Nanobody design review: an MGMT family protein from Glycomycetaceae

A glutamate on a helix, within reach of two nanobody loops at once, marked the binding site on this target, an MGMT family protein from Glycomycetaceae. Around it lay more acidic residues, a few hydrophobic ones and the tail of the chain. All structures and binding effects described here were predicted by computation, and none is an experimental finding.

Target sequence: MQEHEWSEQVEEVLNRLPEGTWTSYGELAELVGTGPRQVARFLAQGYGVANAFRVLRSNGTVSDGFRWSNPTYPDVHDALRCAGIRLSTNRVADSAQRLDAEELRELLKPDFEAHS

Starting nanobody sequence: QVQLVESGGGLVQTGGSLRLSCAASGRTFSIDVMGWFRQAPGKEREFVSSINLKWNLKFYANSVKGRFTISRDNAKNTVYLQMNSLKAEDTAVYYCAAIEGGSIRLRSPEEADYWGQGTQVTVSS

Backbone model:
């Protein structure tokens, strides 16, 4: 796996995602100063990145290219619901639960209380 | 029900500082987000800052970033707004607001379940 200077920051913030939240490739890219495609490629290559399934397209849909690292894992939409994310009948995640780049940055601050 | 009581407003010169407090009382166990809005005469109530009390997740309006800091006490029933480098444009009635249950953030007045009475902040040049 190719290591990027920003990959540790992406892993850290995803490890800290509060229950019932999701984010997008674009918001992560803004947070760490790269492009959405670079983030998507990193997450696709990075086995074991916590909460990678909670990174969605900006419109709240699962990326067409999303694949579990372990094929025995459940339907990603069921996993999203188990993580507390509300989905519409069209399987679109509730935008009120999306964290933007500024909110993601707050998760990295020392006074953030990671409860789950 | 939940009651919110603001304090700490007043008159201050440009460049000065004030610290606002908002004490929540009543059935507060379900309050997850508290925040601040402000309303200047003839203007609509606008978002200033909010804090998710479960995760200490903080958000600020662009106009106050770097100057205002939201925080809470360890007991979680009081939030504070430290306002530094005050400008004439910060003159307004400041309102505390809260959302009951389930919410991550507070961004608009329509989202709030509870409001305080407001406290006047006046910044003179």
């Amino acid at each position: 796996m190719q290591e990027h200077e920003w990959s540790e920051q992406v892993e850290e913030v995803l490890n800290r995602l509060p229950e019932g939240t999701w984010t997008s490739y674009g918001e992560l890219a803004e947070l760490v100063g790269t492009g959405p495609r670079q983030v998507a490629r990193f997450l696709a290559q990075g086995y074991g990145v916590a909460n990678a399934f909670r990174v969605l397209r900006s419109n709240g849909t699962v990326s067409d290219g999303f694949r579990w690292s372990n094929p025995t894992y459940p339907d990603v939409h069921d996993a999203l619901r188990c993580a507390g994310i509300r989905l519409s009948t069209n399987r679109v995640a509730d935008s009120a639960q999306r964290l933007d780049a500024e909110e993601l940055r707050e998760l990295l601050k020392p006074d953030f209380e990671a409860h789950s | 029900q939940v009651q919110l009581v603001e304090s700490g407003g007043g008159l201050v010169q440009t460049g000065g500082s004030l610290r606002l407090s908002c004490a929540a009382s009543g059935r507060t166990f379900s309050i997850d987000v508290m925040g601040w809005f402000r309303q200047a005469p003839g203007k609509e109530r606008e978002f200033v800052s909010s804090i998710n009390l479960k995760w200490n997740l903080k958000f600020y309006a662009n106009s106050v970033k770097g100057r205002f800091t939201i925080s809470r006490d360890n007991a979680k029933n009081t939030v504070y707004l430290q306002m530094n480098s005050l400008k004439a444009e910060d003159t307004a009635v400041y309102y505390c607001a809260a959302i009951e249950g389930g919410s991550i953030r507070l961004r608009s007045p329509e989202e709030a379940d509870y409001w305080g009475q407001g406290t006047q902040v006046t910044v003179s040049s």

Residues are numbered sequentially along each chain, without an antibody numbering scheme. At the start, the nanobody's CDR2 lay along the target from Glu103 to His115, while CDR3 reached the target's Thr21 and that same Glu103. Each round was compared with the parent sequence, meaning the best design up to that point. Every replacement was in the nanobody.

Round 1 combined F59W in CDR2 with I104F in CDR3, and ranked far lower. The nanobody's Phe59 had rested against the target's Glu103, and its Ile104 against the target's Thr21. The variant had no reliable binding geometry. Both side chains grew, so crowding was plausible, but neither could be blamed individually.

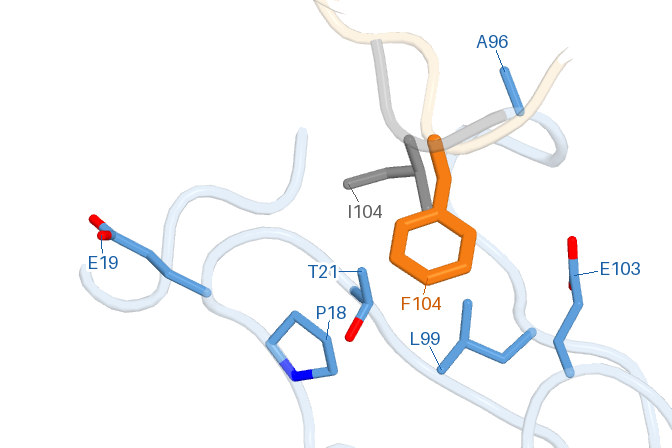
The I104F replacement, with the old side chain in gray, the new one in orange and target residues including Pro18, Thr21 and Leu99 in blue. Each close-up shows one of several predicted models, with close polar atoms joined by dashes; the description keeps to bonds found in a majority of the models.

Round 2, W55Y with L57R in CDR2, gave a much poorer predicted binder. Trp55 had covered the target's Pro18, Phe112 and His115, and Leu57 had leaned on its Glu106. The variant could not be placed with confidence. Arginine might seem a natural partner for glutamate, but that apparently did not offset a smaller ring and the loss of leucine.

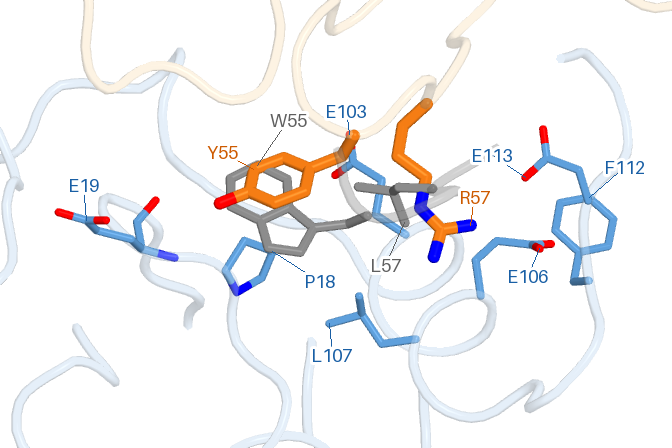
W55Y and L57R near the target's Pro18, Glu106 and Phe112.

In round 3, L57A and K58T together ranked far worse. These replacements shortened the side chain touching the target's Glu106 and removed the lysine that formed a salt bridge with its Asp111. No dependable complex emerged, and either loss could have been responsible.

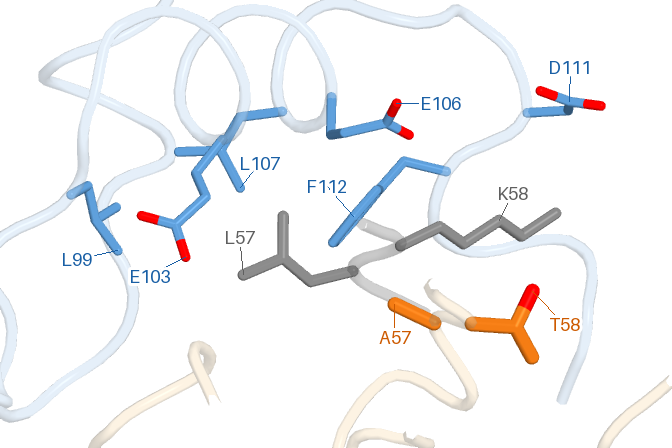
L57A and K58T beside the target's Glu106 and Asp111.

L57N alone, in round 4, also ranked much lower and left the binding mode uncertain. Asparagine is close to leucine in size but polar. This suggested that position 57 needed a nonpolar surface, even next to the target's acidic Glu106, whose side chain has a hydrocarbon stem to lean on.

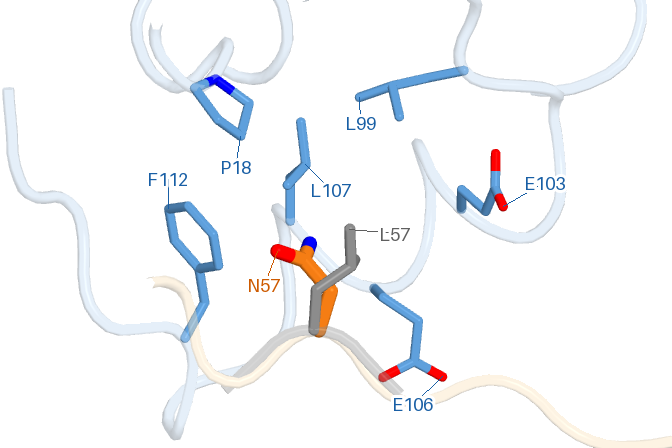
L57N overlaid on the parent's pose, with the target's Leu99, Glu103 and Glu106.

Round 5 tested K58N by itself, and the result was a far poorer predicted binder. Asparagine is shorter than lysine and neutral, so it could not reproduce the salt bridge to the target's Asp111. With no trustworthy placement, the likely reading was that it supplied nothing adequate in exchange.

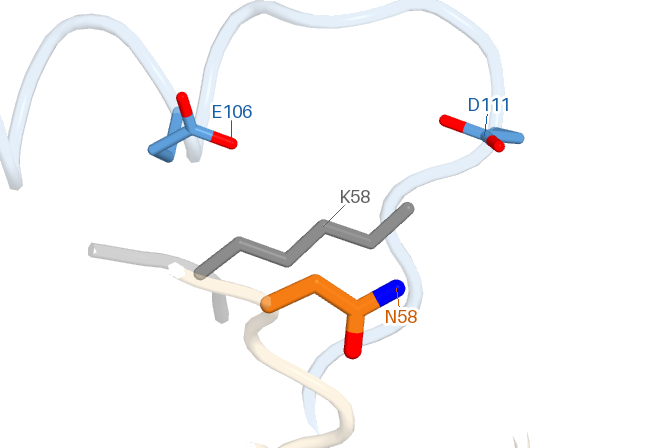
K58N with the target's Glu106 and Asp111.

Round 6 paired W55Y with N56G and ranked lower. In the parent sequence, Trp55 had made a backbone hydrogen bond to the target's Glu113 besides its ring contacts, and Asn56 had hydrogen-bonded to the target's Asp111, including its backbone. Glycine removes the amide side chain and can loosen a loop. The variant's position was unresolved, and the two effects could not be separated.

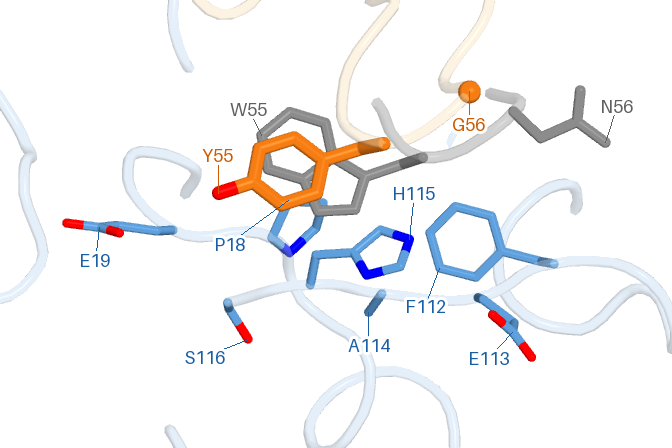
W55Y and N56G near the target's Pro18, Phe112, Glu113 and His115.

The single CDR3 replacement I104S, in round 7, ranked far worse. Isoleucine had touched the target's Thr21, and the small, polar serine left no convincing complex. In the starting design, that nonpolar contact seemed to help hold CDR3 in place.

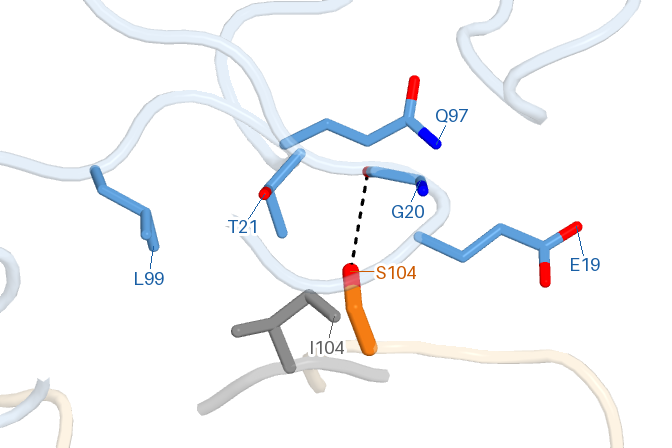
I104S near the target's Gly20, Thr21 and Leu99.

Round 8 brought K58H in CDR2 together with S103P in CDR3, and produced a better predicted binder, which became the parent sequence. The nanobody shifted on the target. Position 58 gave up its salt bridge to Asp111, and the histidine hydrogen-bonded to the target's Glu106 instead, partly through backbone. Neither serine nor proline at nanobody position 103 touched the target consistently, though proline may have stiffened the loop.

Elsewhere, Trp55 gained the target's Ala114, and the nanobody's Arg107 reached its Ser95 and Ala96. The backbone hydrogen bonds from Trp55 to Glu113 and from Asn56 to Asp111 disappeared. Neither replacement could take sole credit, but the lysine salt bridge had proved dispensable in this arrangement.

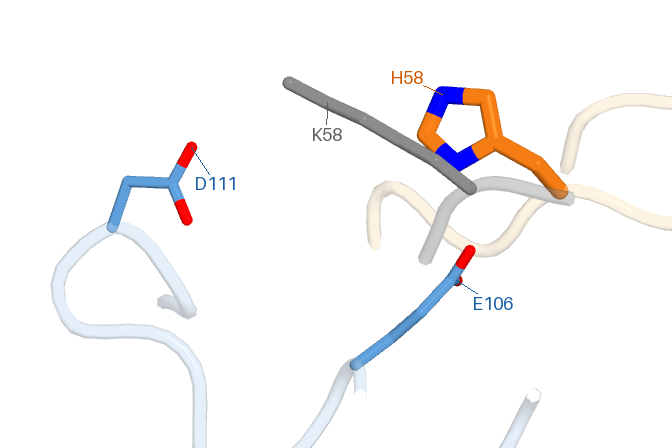
K58H with the target's Glu106 and Asp111.

Round 9 applied W55F and L57R to this new parent sequence and ranked much lower. Trp55 had been spread across the target's Pro18, Phe112, Ala114 and His115, while Leu57 still met its Glu106. The prediction settled on no clear arrangement. As in round 2, a smaller aromatic came with a charged residue at 57, so the cause remained shared or unknown.

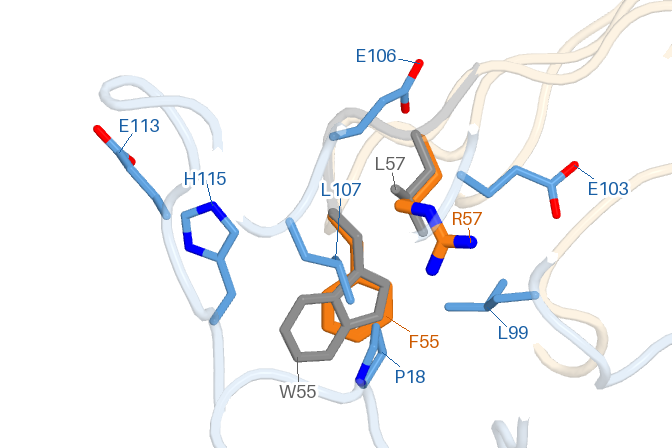
W55F and L57R overlaid on the parent's pose, near the target's Pro18, Glu106 and His115.

With K54N and L57D in CDR2, round 10 yielded a much poorer predicted binder. Lys54 had lain against the target's His115 and made a backbone hydrogen bond to it. Aspartate at 57 would put a negative charge beside the target's Glu106, so repulsion was a reasonable suspect. No reliable complex was available to check this, and K54N may also have contributed.

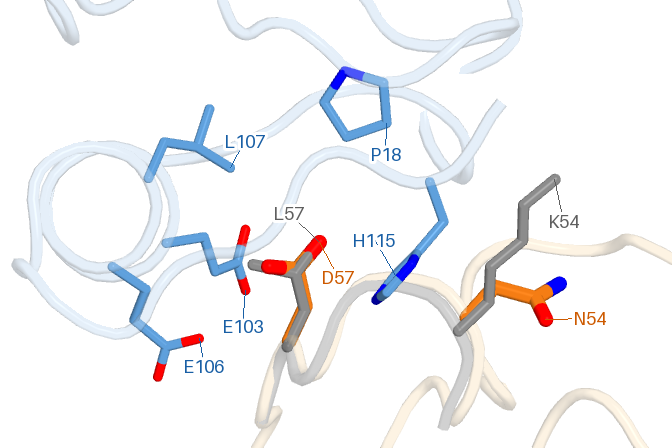
K54N and L57D overlaid on the parent's pose, near the target's Glu103, Glu106 and His115.

Round 11 made one CDR3 replacement, R107V, which ranked higher and was carried forward. The arginine had hydrogen-bonded to the target's Ser95 and touched its Ala96, whereas valine kept only the Ala96 contact. The contacts alone did not explain the gain. Possibly a compact side chain cost less to hold in place than a long, flexible one.

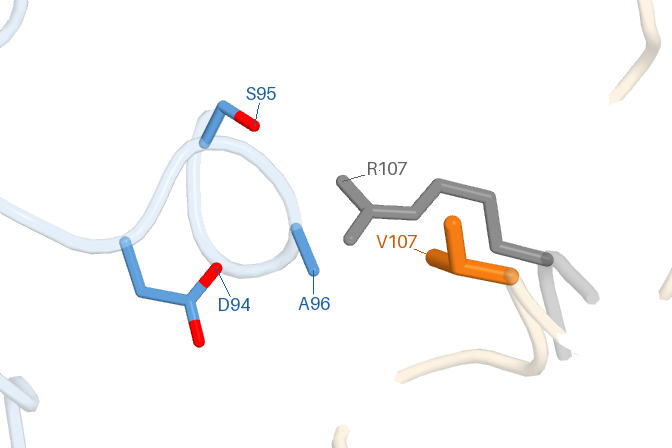
R107V beside the target's Asp94, Ser95 and Ala96.

F59Y, in round 12, left the ranking essentially unchanged and was not adopted. Phenylalanine had contacted the target's Leu99 and Glu103. Tyrosine lost Leu99 but stayed against Glu103 and added a hydrogen bond to it. The nanobody's Arg105 gained hydrogen bonds to the backbone of the target's Ala96 and Arg98, while Val107 left Ala96. Gains and losses appeared to cancel.

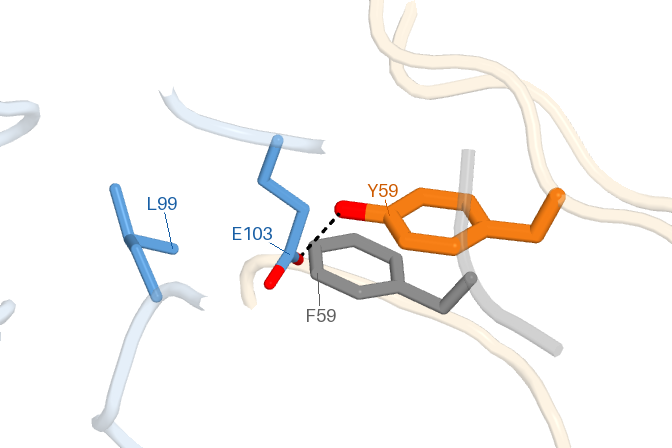
F59Y with the target's Leu99 and Glu103.

Round 13 combined F59Y with I104S and ranked better, so both entered the parent sequence. Tyr59 again lay against the target's Glu103 and hydrogen-bonded to it. Ser104 made no lasting contact, giving up isoleucine's hold on the target's Pro18 and Thr21. The nanobody shifted, and Trp55 picked up the target's Thr21 and Leu99. Asn56 bonded to the backbone of the target's Glu113, and Val107 again lost Ala96.

Since F59Y alone had been neutral, serine made the difference in this background, despite its heavy cost in round 7. One inference was that, with other anchors now present, removing isoleucine let Trp55 move onto the vacated patch.

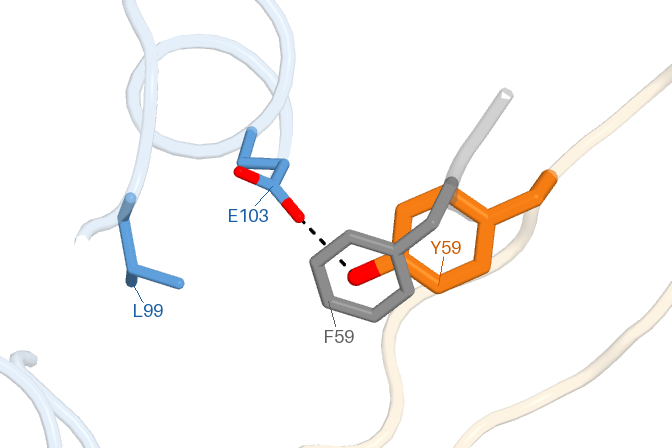
F59Y, one of this round's replacements, beside the target's Leu99 and Glu103.

Round 14 introduced L53F and Y59M in CDR2, giving a far poorer predicted binder with no well-defined placement. Leu53 had only grazed the target's His115. Methionine lacks both the ring and the hydroxyl with which Tyr59 had engaged the target's Glu103, which offered one explanation, although added bulk at 53 could also have disturbed the loop.

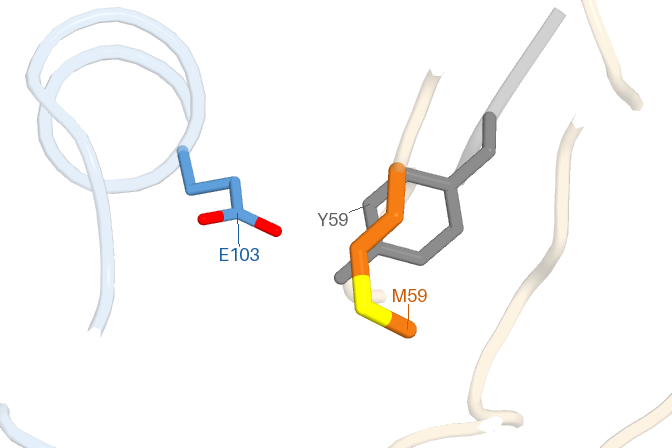
Y59M next to the target's Glu103.

In round 15, the CDR3 pair P103V and R105I ranked far lower. The nanobody's Pro103 had by then settled against the target's Arg86, Ala96 and Gln97. Arg105 had formed a salt bridge with the target's Glu103 and hydrogen bonds to the backbone of Ala96 and Arg98. Isoleucine cannot supply that polar chemistry, and valine lacks proline's constraint. The complex became uncertain, probably through one or both losses.

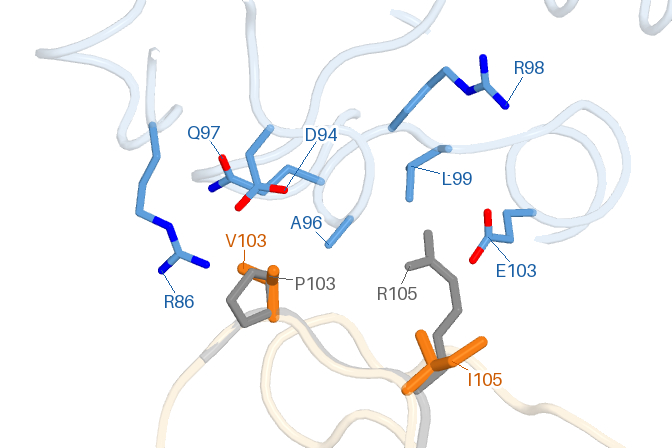
P103V and R105I overlaid on the parent's pose, with the target's Arg86, Ala96, Gln97, Arg98 and Glu103.

The best design overall came from round 13 and carried K58H, F59Y, S103P, I104S and R107V. It was a far better predicted binder than the starting nanobody, with a confidently modelled interface.

Final nanobody sequence: QVQLVESGGGLVQTGGSLRLSCAASGRTFSIDVMGWFRQAPGKEREFVSSINLKWNLHYYANSVKGRFTISRDNAKNTVYLQMNSLKAEDTAVYYCAAIEGGPSRLVSPEEADYWGQGTQVTVSS

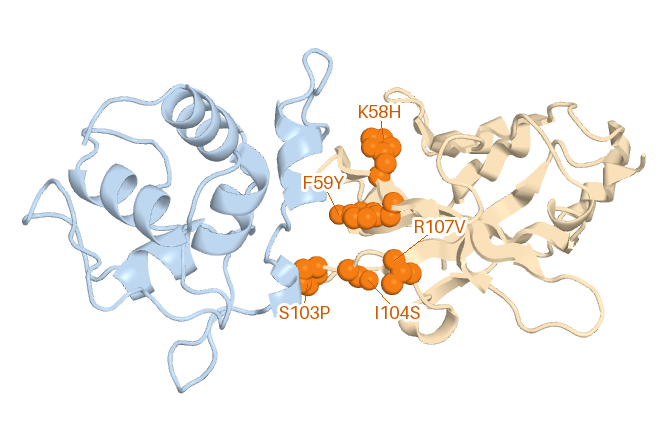
The final complex, with the target in pale blue, the nanobody in pale orange and side chains that differ from the start as orange spheres.

For this target, the predictions favored hydrogen-bond donors aimed at the helical glutamates, alongside nonpolar cover. The target's Glu103 was held by the nanobody's Tyr59 and Arg105, the latter also reaching the backbone of Ala96 and Arg98, and the target's Glu106 was held by His58. Leucine at 57 lay across the target's Leu99, Glu103 and Glu106, and a large aromatic, Trp55, covered its Pro18, Thr21 and Leu99. Asn56 and framework Arg72 engaged the target's tail around His115. In CDR3, the preferred combination was proline at 103, against the target's Arg86, Ala96 and Gln97, with valine at 107 and serine at 104, the serine only in company with the other replacements.

The predictions disfavored a polar residue at 57, and every variant lacking that leucine ranked far lower, whatever its charge. Asparagine at 58 also fared badly. Smaller rings at 55, tryptophan or methionine at 59 and loss of Arg105 looked risky, though each was tested only alongside another replacement.